Refining a nanobody against a HEAT repeat protein

The starting design is a nanobody modelled against a HEAT repeat domain-containing protein. All structures and binding outcomes here are computed, not measured.

Target: MNTDKRDELFDRLQHWFGDSEAANWNEYTTEQVAKGVLGAFTPTQWQRLGETLLSRPEYWQQRCAVSLGELRTPPAIALLKRLLADSPYLDVRIMAIYELDWAEAAIEQRYAPCIQEVMDNLCAEDIEPELHSLLNKAESARL

Starting binder: DVQLQASGGGSVQAGGSLRLSCVASQNISKFIRLGWYRQVPGSQRERVALIFLGRSRLAGSVEGRFTISRDNAKNSIYLQMNNLKPEDSAVYYCRAYDSGNYWGQGTQVTVSS

Here is the predicted structure of the unmutated complex.
């Protein structure tokens, strides 16, 4: 990569997400990152995020998931689906289901097994309506 | 174990406001999910509000009227309830989630016509 060409926006994203695990994350920070950073991403920046997201620490993936859900654009929805399917962290997969359901995202039938897997790892009392709703939508999807 | 103490309930006329509080016995900053639930006798407990790592979601029936918030310095979770309606009458429970589930003891809200 050319050392004179910096990806300042991507560096800003990394700073927001990785600055401190102990930092309070709130609606203000979520909105700032979603609209002020992710909302300005180019296709190359979305690709770079997708290539590195699953290897990030849990707190980083969690912060990313809620910011993607706030943004709700097609590339954000696509990455939420990747987190649902492939994140190594159960809590991140759960967050992805919540955000996808809240965004009223269309979801393909192939995601039904991974949603079911998440639900199978929860006590019945912890299975909230968003999980059932997204599972039902996936199971009813034509594609 | 974490103990949650809910308070702030009471009787109010329709159109009024109440602020519910829930104080935790331990630092709440580690909980990713915090919520308020309510239950009317004979019905299932329903979620009213959720804080989910910097995002909040209200039930459709209370959206625009209720606000959920947290204050980590006071180990507290709040539910601000405005423009209350008789159908908001219920016992309200706070909840904190992590590897375990923790519930407050409930606080009664009664809204009269």
């Amino acid at each position: 990569m050319n050392t004179d060409k910096r990806d300042e926006l991507f560096d800003r994203l990394q700073h927001w997400f990785g600055d401190s695990e102990a930092a309070n994350w709130n609606e203000y920070t979520t909105e700032q990152v979603a609209k002020g950073v992710l909302g300005a991403f180019t296709p190359t920046q979305w690709q770079r995020l997708g290539e590195t997201l699953l290897s990030r620490p849990e707190y980083w993936q969690q912060r990313c998931a809620v910011s993607l859900g706030e943004l709700r654009t097609p590339p954000a929805i696509a990455l939420l689906k990747r987190l649902l399917a492939d994140s190594p962290y159960l809590d991140v997969r759960i967050m992805a289901i919540y955000e996808l359901d809240w965004a009223e995202a269309a979801i393909e039938q192939r995601y039904a097994p991974c949603i079911q897997e998440v639900m199978d790892n929860l006590c019945a009392e912890d299975i909230e309506p968003e999980l059932h709703s997204l599972l039902n939508k996936a199971e009813s999807a034509r594609l | 174990d974490v103990q949650l103490q809910a308070s702030g309930g009471g009787s109010v006329q329709a159109g009024g406001s109440l602020r519910l509080s829930c104080v935790a016995s331990q630092n709440i900053s580690k909980f990713i999910r915090l919520g308020w639930y309510r239950q009317v006798p004979g019905s299932q407990r329903e979620r009213v509000a959720l804080i989910f790592l910097g995002r909040s979601r209200l039930a459709g029936s209370v959206e625009g009227r209720f606000t959920i918030s947290r204050d980590n310095a006071k180990n507290s979770i709040y539910l601000q309830m405005n423009n209350l309606k008789p159908e908001d009458s219920a016992v309200y429970y706070c909840r904190a989630y992590d590897s375990g589930n923790y519930w407050g003891q409930g606080t009664q809200v009664t809204v009269s016509s």

Numbering runs sequentially along each chain, not by an antibody scheme. The binder's CDR2 lies across the target's helices: L50, F52 and L53 cover a surface including target V66, M95, Y98 and W102, while R55 forms salt bridges with target E70 and E99. In CDR1, I32 touches target D91 and R33 hydrogen-bonds to target Y98. Framework Y37 and R47 join R95, Y97 and N101 of CDR3 around the target's acidic D126, E128 and E130.

Each mutant changes the binder and is compared with the reference, the best design so far.

1. How does binding shift, if at all, with L to Y at position 53 and R to G at position 55, both in CDR2? Prediction: it shifts downward. Y53 keeps target W25 and V66 but loses Q62, R63 and M95. Glycine has no side chain to replace R55's packing or its salt bridges to target E70 and E99. Either loss could be responsible.

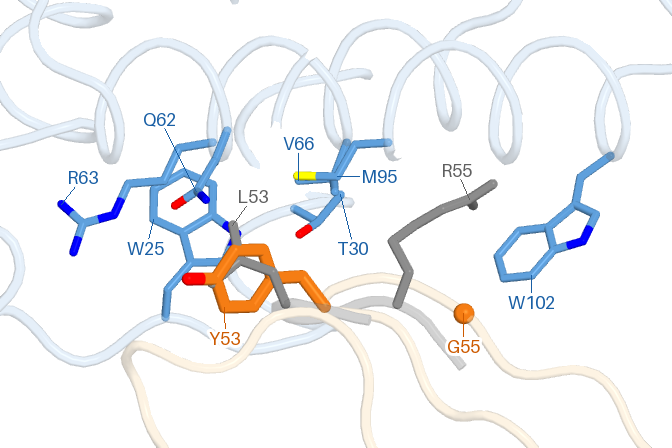
L to Y at position 53 and R to G at position 55 near target V66 and M95, with old side chains gray, new ones orange and target residues blue. Here and below, any dashes link polar atoms that lie close in one sampled model; the description keeps to bonds found in a majority of the models.

2. Do R to Y at position 33 in CDR1 and G to S at position 54 in CDR2 make the association less stable? Prediction: yes, much less stable. Y33 rests against target Y98 without arginine's hydrogen bond. S54 still bonds to target T30 and packs against N26 and E27, but glycine's backbone bond to E27 disappears. The added packing apparently does not compensate.

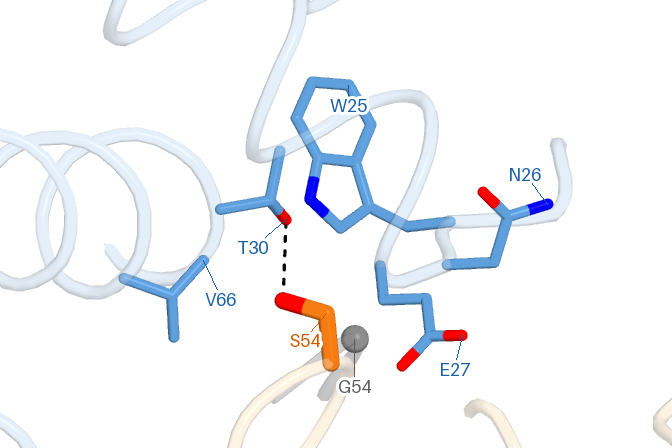
G to S at position 54, beside target N26, E27 and T30.

3. Do R to K at position 55 and S to D at position 56 push affinity up or down? Prediction: down. Lysine preserves the salt bridges to target E70 and E99, though it packs less widely. D56 replaces a hydrogen bond to target E27 with a nearby negative charge, so repulsion is a plausible cause.

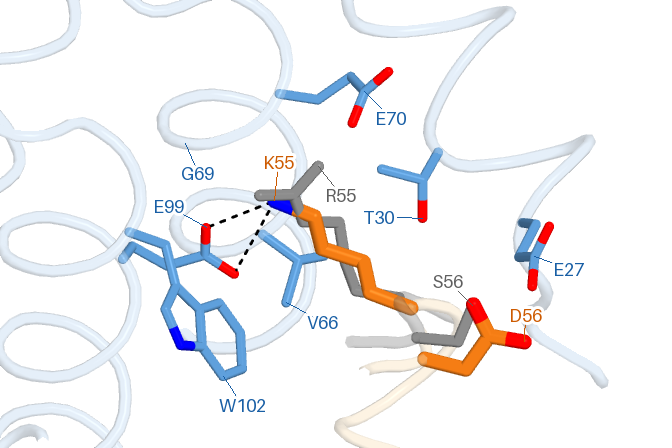
R to K at position 55 and S to D at position 56, with target E27, E70 and E99.

4. Which binds more tightly, the reference or a mutant with L to I at position 53 and R to E at position 57 in CDR2? Prediction: neither; they look equivalent. I53 retains only target Q62 from leucine's patch. E57 still lies against target W102 and removes a positive charge near R72. A loss and a gain may cancel, or both may be minor.

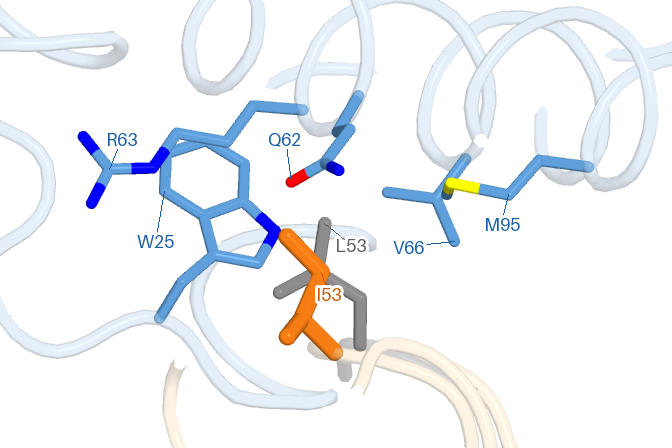
L to I at position 53, among target Q62, V66 and M95.

5. What happens to binding with L to H at position 53 and R to K at position 95 in CDR3? Prediction: it barely moves. H53 keeps target Q62 and M95, and K95 reproduces the salt bridges to target D126 and E128. This suggests that positive charge matters more at 95 than arginine's particular shape.

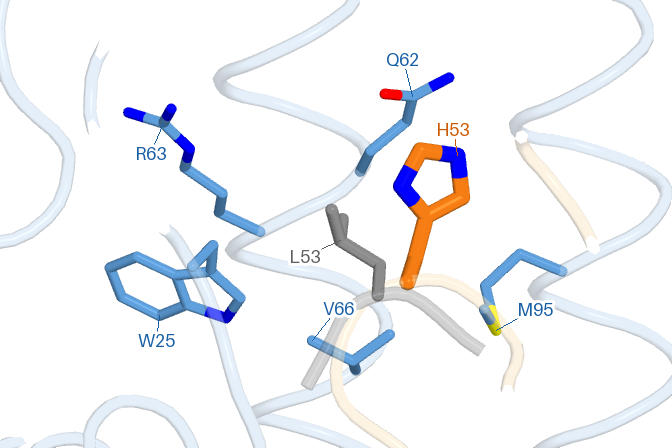
L to H at position 53, near target Q62 and M95.

6. Is the complex less stable with I to L at position 32 in CDR1 and Y to E at position 97 in CDR3? Prediction: yes. L32 adds target M95 to its contact with D91, but E97 loses tyrosine's hydrogen bond to target E128 and finds no lasting partner. An acid probably suits this acidic neighbourhood poorly.

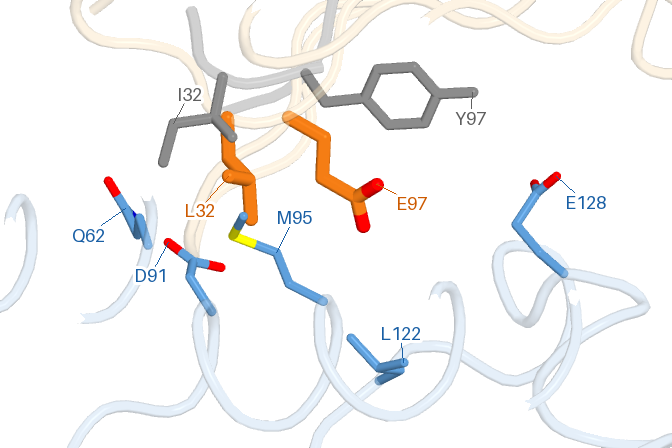
I to L at position 32 and Y to E at position 97, with target D91, M95 and E128.

7. Which way does affinity go with G to R at position 54 and R to Y at position 57? Prediction: sharply down. The mutant cannot be placed reliably on the target, so its contacts offer no explanation. In the reference, G54 lies close against target E27 and T30, where a long arginine may not fit.

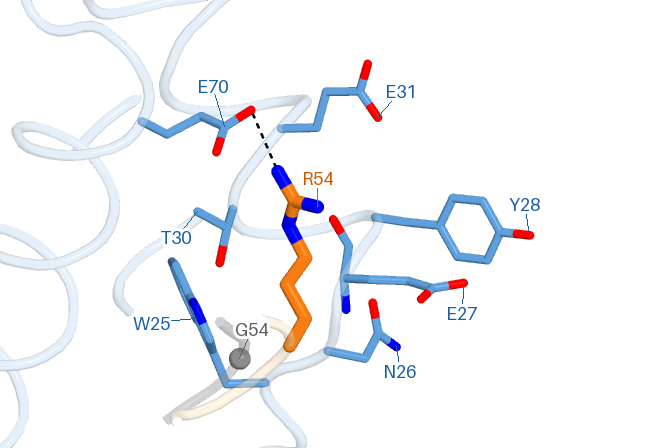
G to R at position 54, with target W25, E27 and T30.

8. Compare the reference with L to V at position 53 plus R to P at position 57: which binds more tightly? Prediction: the reference. The shorter V53 reaches only target W25, while P57 stays on W102. Binder G54 and N101 lose their bonds to target E27 and D126. Proline's rigidity may disturb CDR2, though the changes are not tested separately.

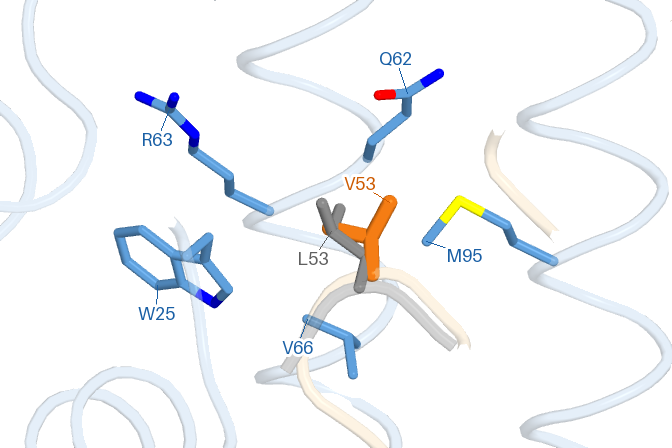
L to V at position 53, with target W25, V66 and M95.

9. How does binding respond to G to T at position 54 and N to S at position 101 in CDR3? Prediction: it shifts upward. T54 hydrogen-bonds to target T30 and packs against W25, N26 and E27. Serine at 54 did not pack against W25, so threonine's methyl may help. S101 keeps the bond to target D126 and adds a backbone bond to E125. Either change could supply the gain, and both pass into the new reference.

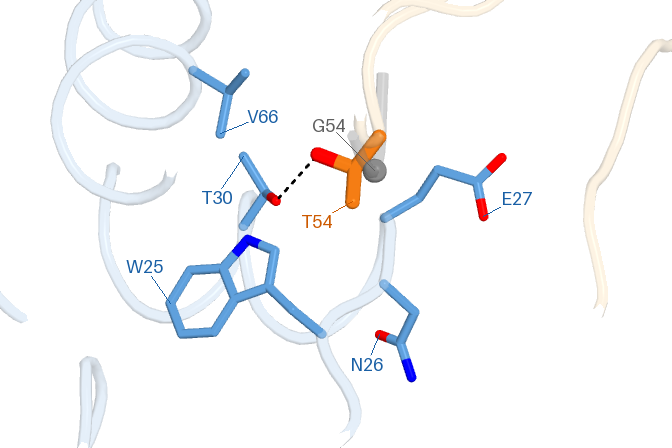
G to T at position 54, beside target W25, N26, E27 and T30.

10. Do R to Y at position 33 and G to Q at position 100 in CDR3 destabilize the association? Prediction: yes. In this reference, R33 hydrogen-bonds to target Y98 and the D126 backbone, and G100 bonds to D126 through its own backbone. Both replacements merely graze these partners, and binder Y97 loses its bond to target E128. Weakening this polar network likely explains the decline.

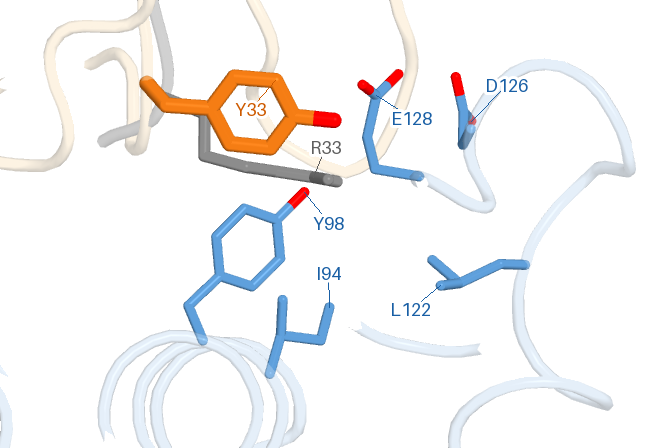
R to Y at position 33, near target Y98, D126 and E128.

11. Is affinity raised or lowered by F to W at position 52 and R to M at position 57, both in CDR2? Prediction: lowered. W52 keeps target I94, M95 and Y98 and adds W102, while M57 touches W102 as arginine does. The contacts do not explain the drop, although tryptophan may be too bulky here.

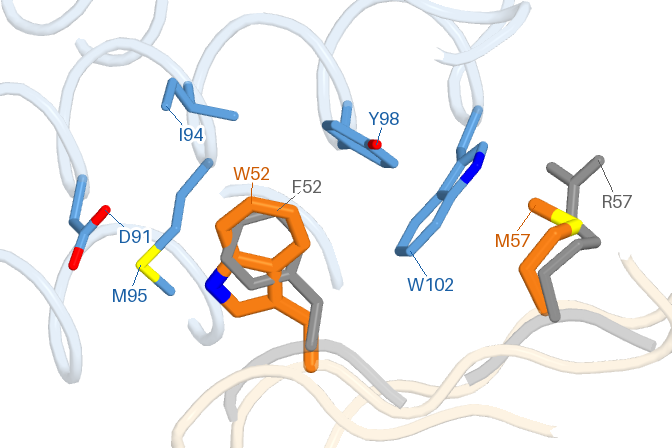
F to W at position 52 and R to M at position 57, with target M95, Y98 and W102.

12. Which is the tighter binder, the reference or a mutant with T to Y at position 54 and Y to N at position 97? Prediction: the reference. Y54 touches target W25 and N26 but gives up the hydrogen bond to T30. The shorter N97 bonds to target D126 instead of E128. Both original side chains seem better sized for their partners.

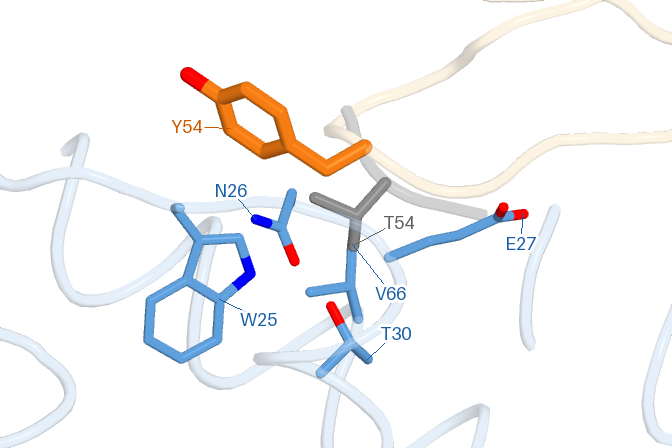
T to Y at position 54, near target W25, N26 and T30.

13. Does binding shift with R to Y at position 55 and Y to T at position 97? Prediction: it falls steeply. No dependable bound arrangement emerges, leaving the cause uncertain. The mutant removes both R55's salt bridges to target E70 and E99 and the tyrosine that reaches target E128, so it may weaken separate anchors at once.

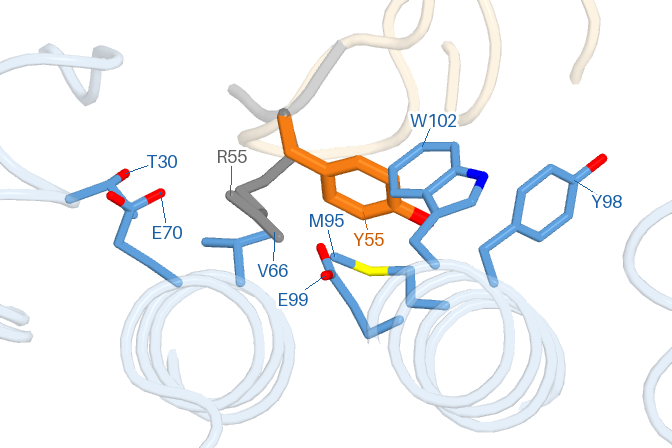
R to Y at position 55, laid onto the reference's pose near target V66, E70 and E99.

14. Does the association become less stable with F to L at position 52 and R to H at position 55? Prediction: no, it becomes more stable. L52 keeps target M95 and Y98, leaves I94, and gains E99 and W102. H55 packs against target V66 and W102 and hydrogen-bonds to E99, shedding arginine's salt bridges and its closeness to the positive R72. A snug fit with a polar contact apparently can replace those salt bridges. The changes share the credit and both enter the reference.

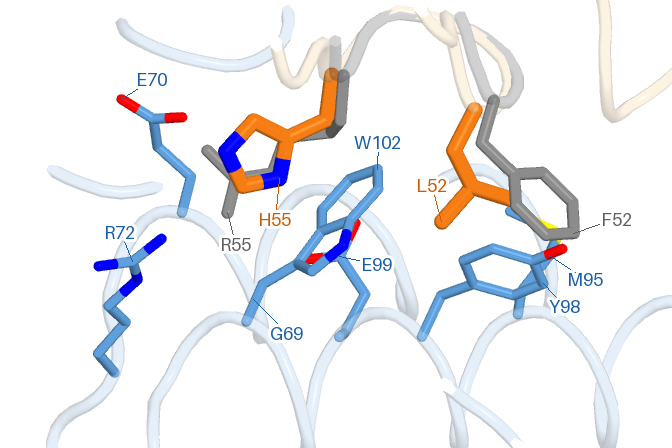
R to H at position 55 and F to L at position 52, with target M95, Y98, E99 and W102.

15. Do S to Y at position 29 in CDR1 and D to K at position 98 in CDR3 move affinity up or down? Prediction: neither, it seems. Y29 reaches target E21 and A22, where serine has no stable contact. Binder D98 only brushes target D126, and K98 has no regular partner. Both positions appear peripheral, and the reference stays.

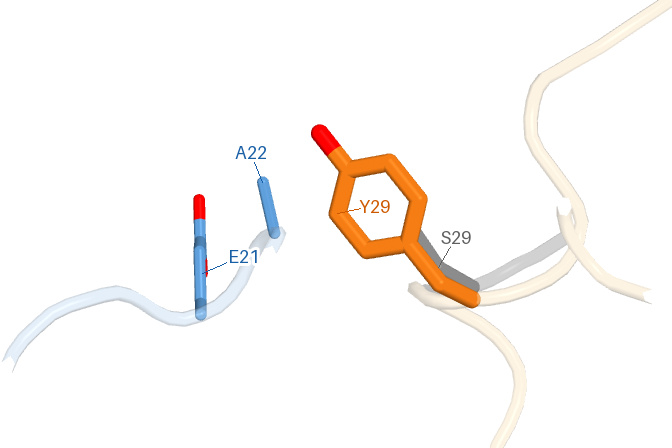
S to Y at position 29, beside target E21 and A22.

16. Set R to T at position 33 and S to L at position 101 against the reference: which holds the target more tightly? Prediction: the reference. T33 touches target Y98 but loses arginine's hydrogen bonds. L101 packs against target E125 and D126 without serine's bond. Binder R95 and Y97 also lose polar links to this acidic stretch, where greasy contact seems a poor substitute.

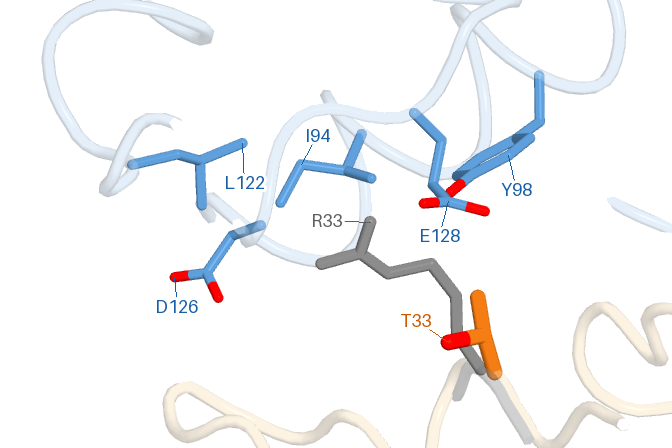
R to T at position 33, with target I94, Y98 and D126.

17. How does binding shift with S to Y at position 29 and I to V at position 32? Prediction: it stays about the same. Y29 touches target E21, again without evident benefit. The smaller V32 loses target I94 but retains Q62, D91 and M95, which appears to be enough.

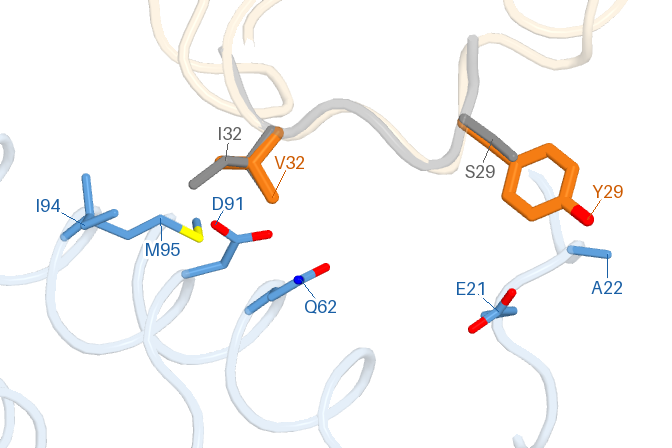
I to V at position 32 and S to Y at position 29, with target E21, D91 and M95.

18. Is the complex destabilized by R to D at position 57 and R to F at position 95? Prediction: yes, severely. F95 lies against target E128 but cannot form salt bridges to it or D126. D57 still touches target W102 but loses a hydrogen bond to its backbone. Since an acid at 57 and lysine at 95 were tolerated earlier, the lost charge at 95 is the likelier cause.

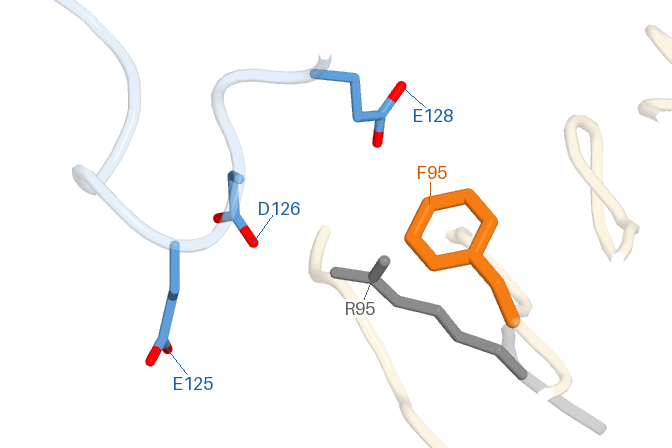
R to F at position 95, facing target E125, D126 and E128.

The best design overall is mutant 14, carrying F to L at position 52, G to T at position 54, R to H at position 55 and N to S at position 101. Its interface is modelled with confidence, and it is predicted to bind far better than the start.

Final binder: DVQLQASGGGSVQAGGSLRLSCVASQNISKFIRLGWYRQVPGSQRERVALILLTHSRLAGSVEGRFTISRDNAKNSIYLQMNNLKPEDSAVYYCRAYDSGSYWGQGTQVTVSS

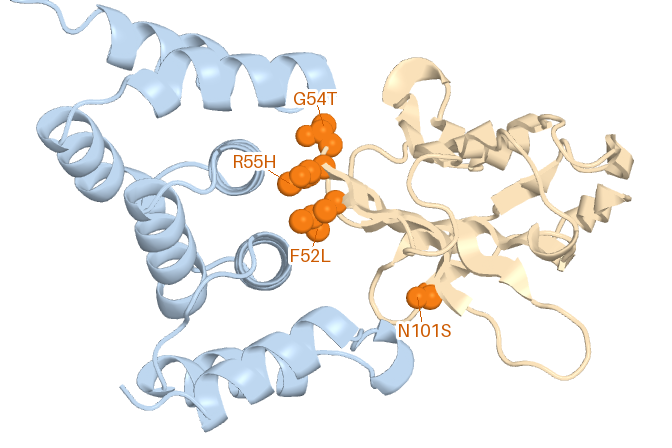
The final complex, with the target pale blue, the binder pale orange and side chains that differ from the start as orange spheres.

Because changes came in pairs, preferences at single positions remain inferences. On the target's helical face, from V66 and M95 to Y98 and W102, the predictions favor moderately sized hydrophobic side chains: leucine at binder positions 50, 52 and 53, and isoleucine or valine at 32. They also favor a small hydrogen-bonding threonine at 54, beside target W25 and T30, and histidine at 55, reaching target E99.

Around target E125 to E130, they favor positive charges and hydrogen-bond donors: binder R33, R47, arginine or lysine at 95, Y37, Y97 and S101, with glycine at 100. They argue against large side chains at 54, tryptophan at 52, acids at 56 or 97, and trading the polar contacts of 33, 95 or 101 for packing alone.